A minibinder series against an L,D-TPase catalytic domain

The binder covers a patch of strands and adjoining loops on an L,D-TPase catalytic domain-containing protein from Alphaproteobacteria. One part of this surface offers a proline and a phenylalanine to pack against, with charged side chains nearby. Another combines an arginine and several histidines with hydrophobic loop residues. All structures and binding effects described here are computed, and none has been measured.

Target sequence: MRSWCVKQVKTDTYQLDAGALQFDCIIGKAGVIDASAKREGDMATPRCEMPIRAVYYRADRVQIPALPFPTFPITASCGWCDAPEHPAYNRHVDLALHAPFDASHEVMWRDDTAYDIVVELGFNDAPVIAGRGSAIFIHCIAPGKTHTAGCVALVHDDLLALLALASPDQHVIVT

Starting binder, 85 residues: MSEAREELREFLEELLEKGDEALRKLAELLLAIVREAGKIDEDKVASVQREFASDLYSFEGMIDPEMRERIKERIEKFIEESEEQ

Folding the sequences together gives this model.
């Protein structure tokens, strides 16, 4: 099995190397930092190796191939908790079931296209350590964006091409 | 060692193999806790309980309520046996 490698190819320019193909990508505005130094809100992409946990997608907007990972359609009730003290920190939350969900969270049902496809990476999730960072995904680049808040982002069609290469135990390493 | 720990581990591994999307993801996360918990010293019981509770909270609404309850019961048995020493 071969890890996909996110690496700097020149100043402020990153690519995801999937072996057979290389894709331009963008990362956190604060750059890459050691995973042990990552903290919630620091805008950095953590240097570590992470498994793929699941893929979420806007089934109303995109079709994706069968994938060797748990795969979920995004609905209006899909949230991701980023409140460090909350029991669901760095976890999916059903916002309708737990309404009103007063803790800090992302709403995954976005108006833009950034979360048309979301690949969940296993960062700070087994076990979760409060405050050490959350919501590290590979997702689509929204128009006009040059950096993320810590995720890795690829152009929409590149992300589809990347997923077609995935093995069941696929890992991603950020260097 | 613990009979309850082994029963929980085997149950979760079956869910990894045969469960739907949500169950497989939940089982993976819970197995990580079981592996880390290994031998639970008495000073770690509360933190292990919080980790399990976090995952059960997160997956409410994504998995069948009866299955969620079955998972919860096996976790509780594991914790109880660990406290008895």
């Amino acid at each position: 099995m071969r890890s996909w490698c996110v690496k700097q190819v020149k100043t402020d320019t990153y690519q995801l190397d999937a072996g057979a193909l290389q894709f331009d990508c963008i990362i956190g505005k604060a750059g890459v930092i050691d995973a042990s130094a990552k903290r919630e809100g620091d805008m950095a992409t953590p240097r570590c190796e992470m498994p793929i946990r699941a893929v979420y997608y806007r089934a109303d907007r995109v079709q994706i191939p069968a994938l060797p990972f748990p795969t979920f359609p995004i609905t209006a009730s899909c949230g991701w908790c980023d409140a460090p003290e909350h029991p669901a920190y760095n976890r999916h939350v059903d916002l309708a079931l737990h309404a009103p969900f007063d803790a800090s969270h992302e709403v995954m049902w976005r108006d833009d296209t950034a979360y048309d496809i979301v690949v969940e990476l296993g960062f700070n999730d087994a076990p979760v350590i409060a405050g050490r960072g959350s919501a590290i995904f590979i997702h689509c680049i929204a128009p006009g964006k040059t950096h993320t808040a810590g995720c890795v982002a690829l152009v929409h069609d590149d992300l589809l091409a990347l997923l077609a290469l995935a093995s069941p135990d696929q890992h991603v390493i950020v260097t | 060692m613990s009979e309850a720990r082994e029963e929980l581990r085997e149950f979760l591994e079956e869910l990894l193999e045969k469960g739907d999307e949500a169950l497989r993801k939940l089982a993976e996360l819970l197995l990580a806790i079981v592996r880390e918990a290994g031998k639970i010293d008495e000073d770690k019981v509360a933190s292990v309980q919080r980790e399990f509770a976090s995952d059960l909270y997160s997956f409410e609404g994504m998995i069948d309520p009866e299955m969620r309850e079955r998972i919860k019961e096996r976790i509780e048995k594991f914790i109880e046996e660990s406290e008895e020493q």

From binder helix 2, Glu21 and Ala22 lie against target Phe72, Lys25 reaches target Glu120, and Glu28 pairs with target Arg53. From binder helix 3, Asp55 and Ser58 engage target Arg91 and His92, while Tyr57 rests against target His98 and its neighbours. The binder loop that follows adds contacts through Glu60 and Met62. Each mutant carries one or more swaps in the binder and is compared with the incumbent, the best design so far, from which it is made.

Mutant 1. With S54V, S58P and G61P, the design is predicted to bind worse. In the incumbent, Ser54 and Ser58 hydrogen-bond to the target backbone at Pro87 and His92, respectively, and Gly61 grazes the surface. The swaps remove both hydroxyls, put a proline inside helix 3 and stiffen the loop. Any of these could matter, and the mutant cannot be placed reliably enough to read new contacts.

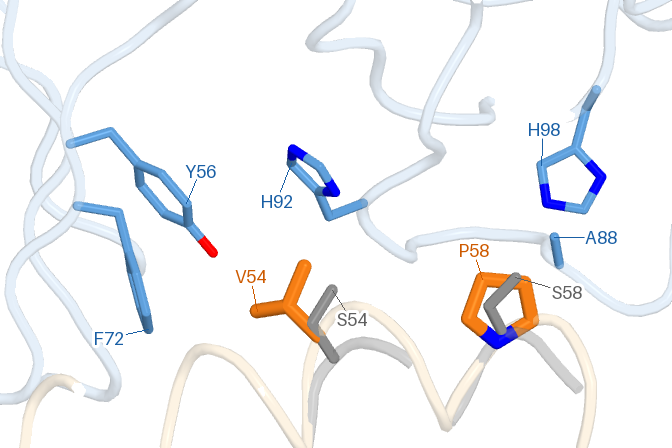
S54V and S58P near target Tyr56, Phe72, Ala88, His92 and His98, with the old binder overlaid on the new pose, old side chains gray, new ones orange and target residues blue. In every panel, a dashed line is a polar contact in that particular model; a bond that most other predictions lack is treated as absent in the text.

Mutant 2. K25E is predicted to be damaging. Binder Lys25 lies along target Ala54 and Pro70, hydrogen-bonds to Tyr56 and forms a salt bridge with Glu120. The glutamate version has no dependable pose, plausibly because it brings a negative charge to a site that already holds one.

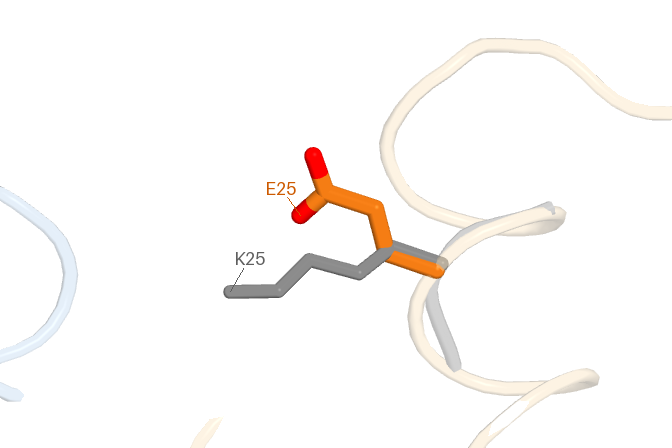
K25E, with the old binder overlaid on the new pose.

Mutant 3. A32I with E84G is predicted to bind better, and this becomes the incumbent. Binder Ala32 hardly reaches target Ala126, whereas the larger isoleucine packs against it, and binder Leu29 gains contact with target Arg53. Position 84, in binder helix 4, has no lasting contact with the target before or after. Added packing along helix 2 is the likelier explanation, although the swaps are not tested separately.

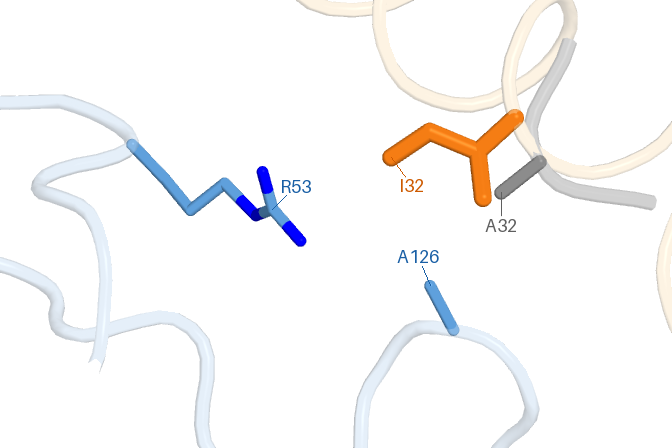
A32I beside target Arg53 and Ala126.

Mutant 4. With E36L, the modelled interface deteriorates sharply. Binder Glu36, on helix 2, only brushes target Ala126 and Pro127, yet the leucine mutant has no trustworthy placement. Such light contacts do not explain a loss this large.

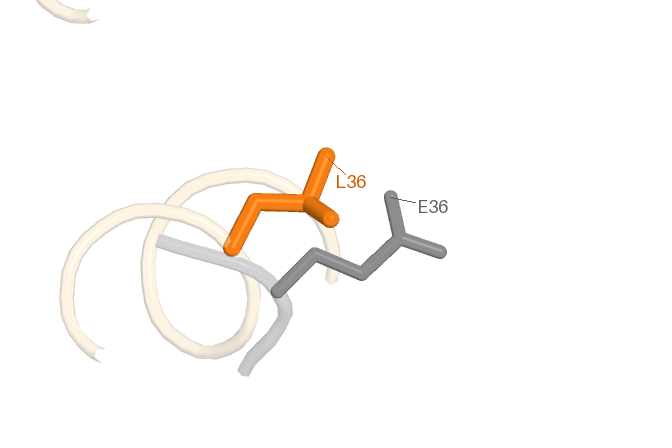
E36L, shown with the binders superposed.

Mutant 5. E60S and G61S together are predicted to be severely damaging. In the incumbent's loop, Glu60 rests on target Leu97 and Gly61 skims the same residue. Serine may be too short to replace the glutamate's packing, and losing glycine may restrict how the loop turns. The mutant's position on the target is too uncertain to check either idea.

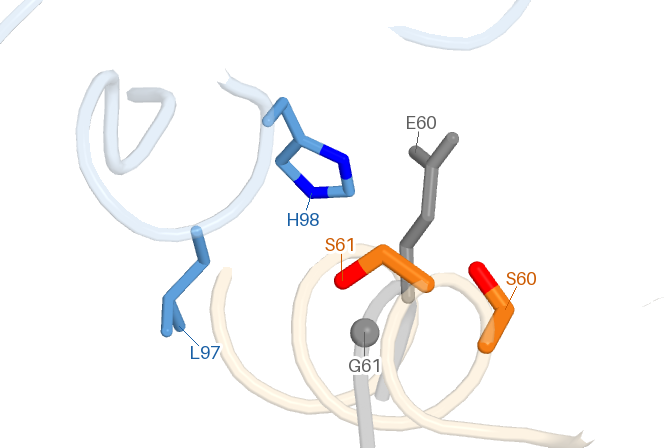
E60S and G61S in overlay, with target Leu97 and His98.

Mutant 6. The single swap E60N is predicted to bind far worse. No convincing pose emerges, so changing binder position 60 is enough to upset the model even with Gly61 intact. Asparagine is shorter than glutamate and neutral, so the cost could lie in lost reach toward target Leu97, lost charge, or both.

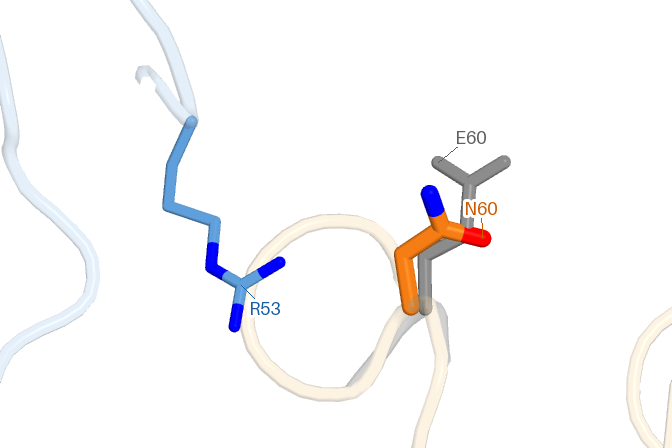
E60N in overlay, with target Arg53.

Mutant 7. Combining E36K, E60D and M62L makes the modelled interface deteriorate greatly. The swaps reverse a charge at the rim, shorten the side chain lying on target Leu97, and replace the flexible methionine on target Phe72 with a branched leucine. Aspartate preserves the charge at binder position 60, but with other swaps present and no reliable pose, this is not a clean test of length against charge.

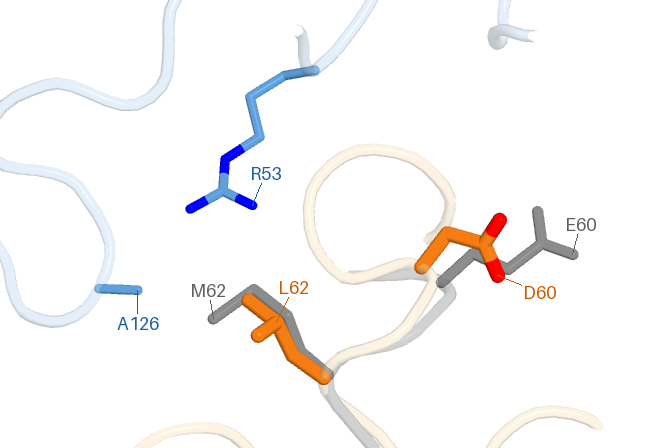
E60D and M62L on superposed binders, with target Arg53 and Ala126.

Mutant 8. L29F, D55E and E60D are predicted to be highly damaging as a set. The incumbent has Leu29 against target Arg53, Asp55 paired with target Arg91, and Glu60 on target Leu97. Each swap keeps the hydrophobic or acidic character but alters the size, and the complex can no longer be modelled with confidence. That suggests a close geometric requirement at one or more of these positions.

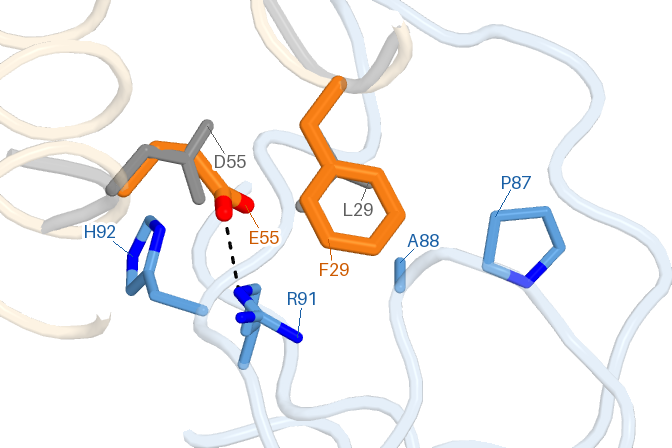
L29F and D55E in overlay, with target Pro87, Ala88, Arg91 and His92.

Mutant 9. The design carrying A22V, E36L and Y57N is predicted to bind much worse. Binder Ala22 and Glu36 touch the target only lightly, but Tyr57 packs against target His86, Ala88 and His98 and hydrogen-bonds to the last. Asparagine is unlikely to cover as much surface as that ring. Still, the new contacts are uncertain, and E36L is already very costly alone, so the loss cannot be assigned to Y57N.

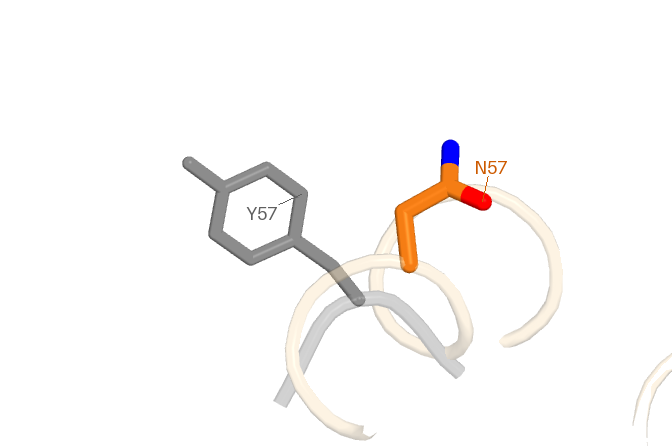
Y57N, with the old binder laid over the new pose.

Mutant 10. S54A is predicted to be advantageous and is carried forward. Binder Ser54 gives up its hydrogen bond to the backbone of target Pro87, and the alanine packs against target Arg91. Alanine favors a helix more than serine does and has no hydroxyl to strip of water, which may more than repay the lost bond.

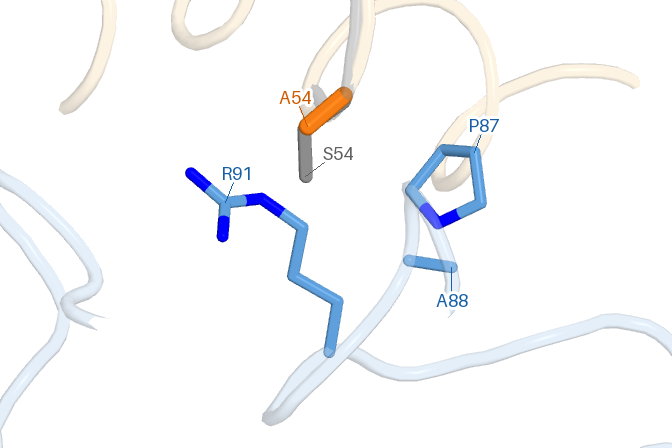
S54A beside target Pro87, Ala88 and Arg91.

Mutant 11. With L29H and I32Y, the modelled interface deteriorates severely. These residues sit about a turn apart on binder helix 2, Leu29 against target Arg53 and Ile32 against target Ala126. Rigid, partly polar rings may fit poorly where the aliphatic chains lie, though there is no credible pose to show a particular clash.

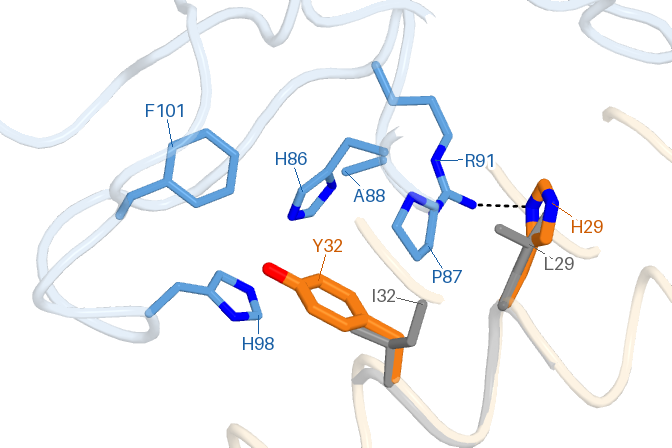
L29H and I32Y in overlay, with target His86, Pro87, Ala88, Arg91, His98 and Phe101.

Mutant 12. K25A is predicted to bind far worse. The incumbent's Lys25 packs against target Ala54, Pro70 and Phe72 while its amino group engages Tyr56 and Glu120. Alanine has neither the reach nor the charge, and the binder's placement becomes uncertain. Read alongside K25E, this suggests that the lysine's own interactions matter, beyond simply avoiding an acid here.

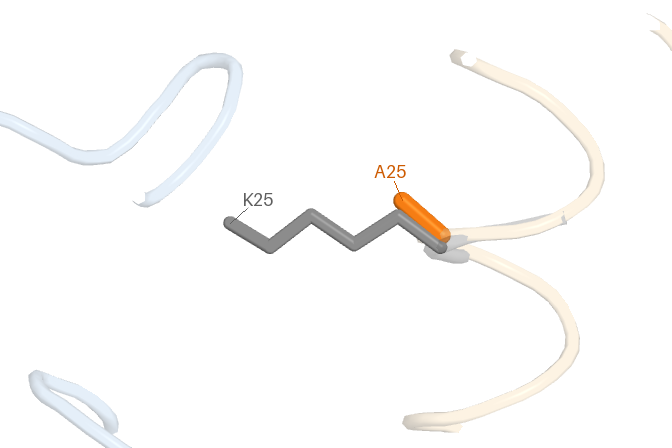
K25A, shown on superposed binders.

Mutant 13. D55R with G61W is predicted to be very damaging. Binder Asp55 forms a salt bridge with target Arg91, so an arginine would set like charges together. Tryptophan also puts a large ring into the binder loop, where Gly61 just grazes target Leu97. Either could account for the lack of a well-defined complex.

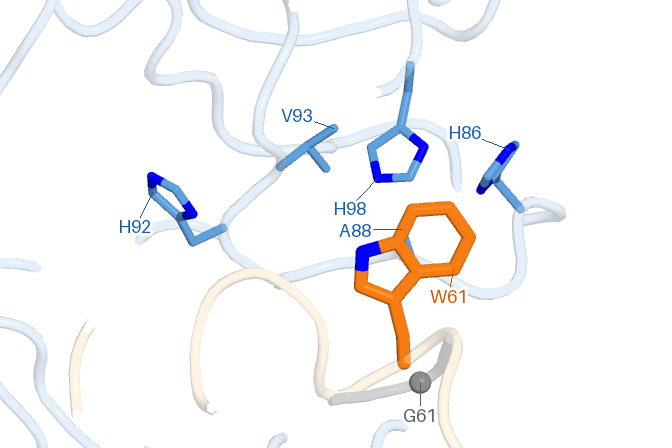
G61W in overlay, with target His86, Ala88, His92, Val93 and His98.

Mutant 14. L29Q, E51V and S58T give a design predicted to bind much worse. Here the binder sits differently on the target. Its residue 29 leaves target Arg53 for a glancing contact with Phe72 and His92, and its residue 51, in helix 3, loses target Pro127 without finding a steady partner. Binder Thr58 lies against target Asp94, Leu97 and His98, bonding to His98 through its own backbone, whereas the serine engages target Arg91 and His92. The new contacts apparently do not compensate for the old arrangement, and no single swap can be blamed.

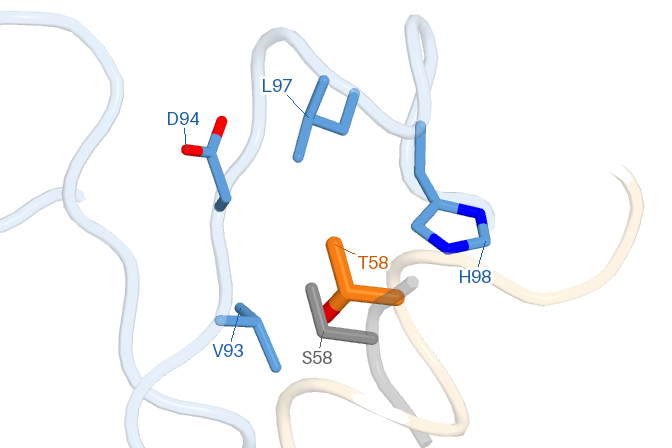
S58T in overlay, with target Val93, Asp94, Leu97 and His98.

Mutant 15. With E36W and Y57Q, the modelled interface deteriorates drastically. Glutamine removes the binder ring that lies against target His86, Ala88 and His98, while tryptophan replaces a peripheral acid near target Ala126. The pose is unresolved and, as in mutant 9, the effects of the two positions cannot be separated.

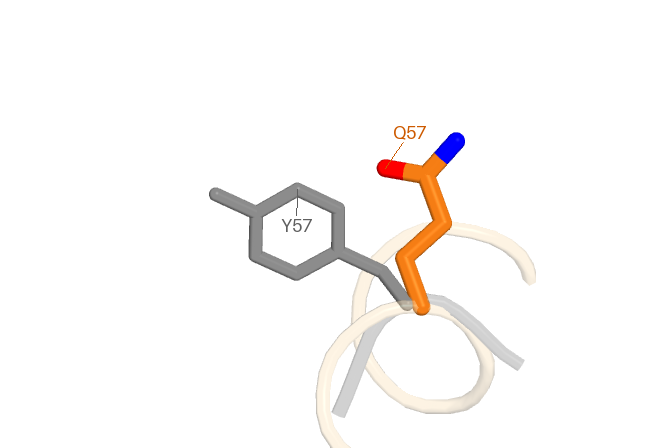
Y57Q, with the old binder superposed on the new pose.

Mutant 16. With I32D, R35E and Y57W, the modelled interface improves, and all three swaps pass into the incumbent. Binder Asp32 trades packing against target Ala126 for a salt bridge with Arg53. Binder Trp57 loses the tyrosine's hydrogen bond and its contact with target His86, but its broader ring keeps target Ala88 and His98 and adds Val93 and Phe101. Elsewhere, binder Ile33 now meets target Ala126, and binder Glu51 meets target Val128. Position 35 on binder helix 2 makes no persistent contact in either form. Charge pairing and wider aromatic coverage are both plausible contributors, but their shares are unknown.

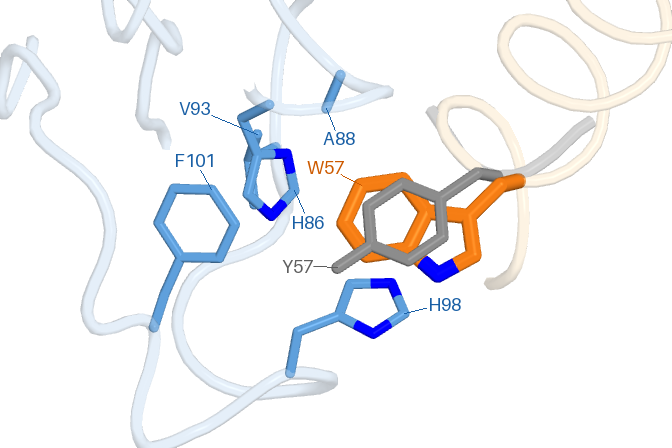
Y57W among target His86, Ala88, Val93, His98 and Phe101.

Mutant 17. S58A is predicted to be strongly damaging. Binder Ser58 hydrogen-bonds to both the backbone and the side chain of target His92. Alanine still packs against target Arg91, but can bond to His92 only through its own backbone, and binder Ala54 loses its contact with Arg91. The same substitution helps at position 54, so the hydroxyl at 58 seems to have a specific job, perhaps holding helix 3 in register with the target strand.

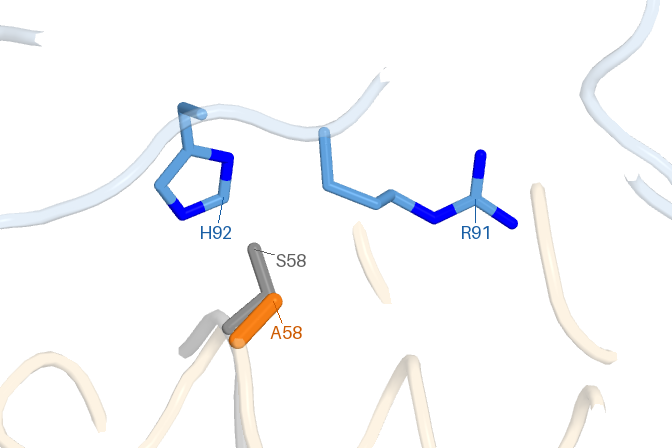
S58A beside target Arg91 and His92.

Mutant 18. A22K is predicted to bind far worse. In the incumbent, Ala22 on helix 2 makes only slight contact with target Phe72. A long, charged side chain may be hard to accommodate beside that ring, but without a secure pose this remains an inference.

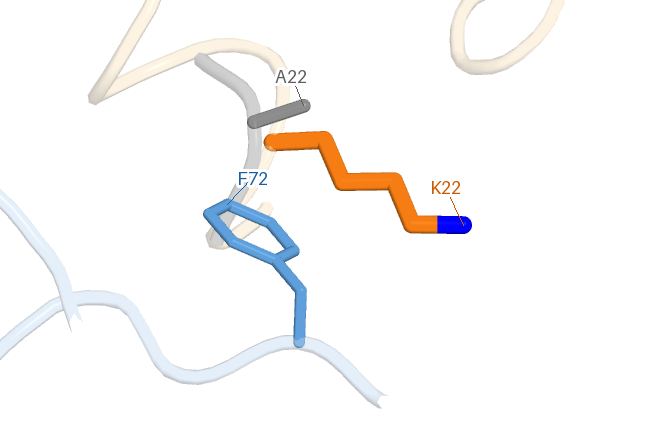
A22K beside target Phe72.

The best design overall is mutant 16. It differs from the start by A32D, R35E, S54A, Y57W and E84G, has a confidently modelled interface, and is predicted to bind far better than the starting binder.

Final sequence: MSEAREELREFLEELLEKGDEALRKLAELLLDIVEEAGKIDEDKVASVQREFAADLWSFEGMIDPEMRERIKERIEKFIEESEGQ

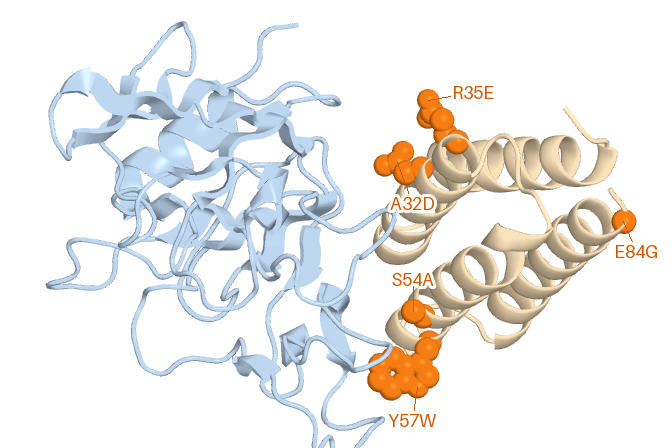
The whole final complex, with the target pale blue, the binder pale orange and the side chains that differ from the start as orange spheres.

On binder helix 2, the predictions favor a lysine at 25, long enough to cross target Pro70 and Phe72 and charged to meet Glu120. Binder Glu21 adds packing there and a hydrogen bond to the backbone of target Thr71, with a small alanine beside it at 22. Target Arg53 is best served in this series by binder acids at 28 and 32 and a leucine at 29, while binder Ile33 covers target Ala126.

On binder helix 3, the predictions favor acids at 51 and 55 and an alanine at 54 around target Arg91, a serine at 58 to hydrogen-bond with target His92, and an aromatic ring at 57, which is tryptophan in the best combination. Binder Phe59 and Met62 supply further packing around target His92, and binder Glu60 covers target Leu97.

The swaps most clearly predicted to weaken binding are those tested alone: glutamate or alanine at binder position 25, lysine at 22, alanine at 58, asparagine at 60 and, for reasons the contacts leave open, leucine at 36. Proline in helix 3, a positive charge facing target Arg91, loss of the ring at 57 and replacement of binder Leu29 or Gly61 also look unfavorable, though that evidence comes only from combined swaps.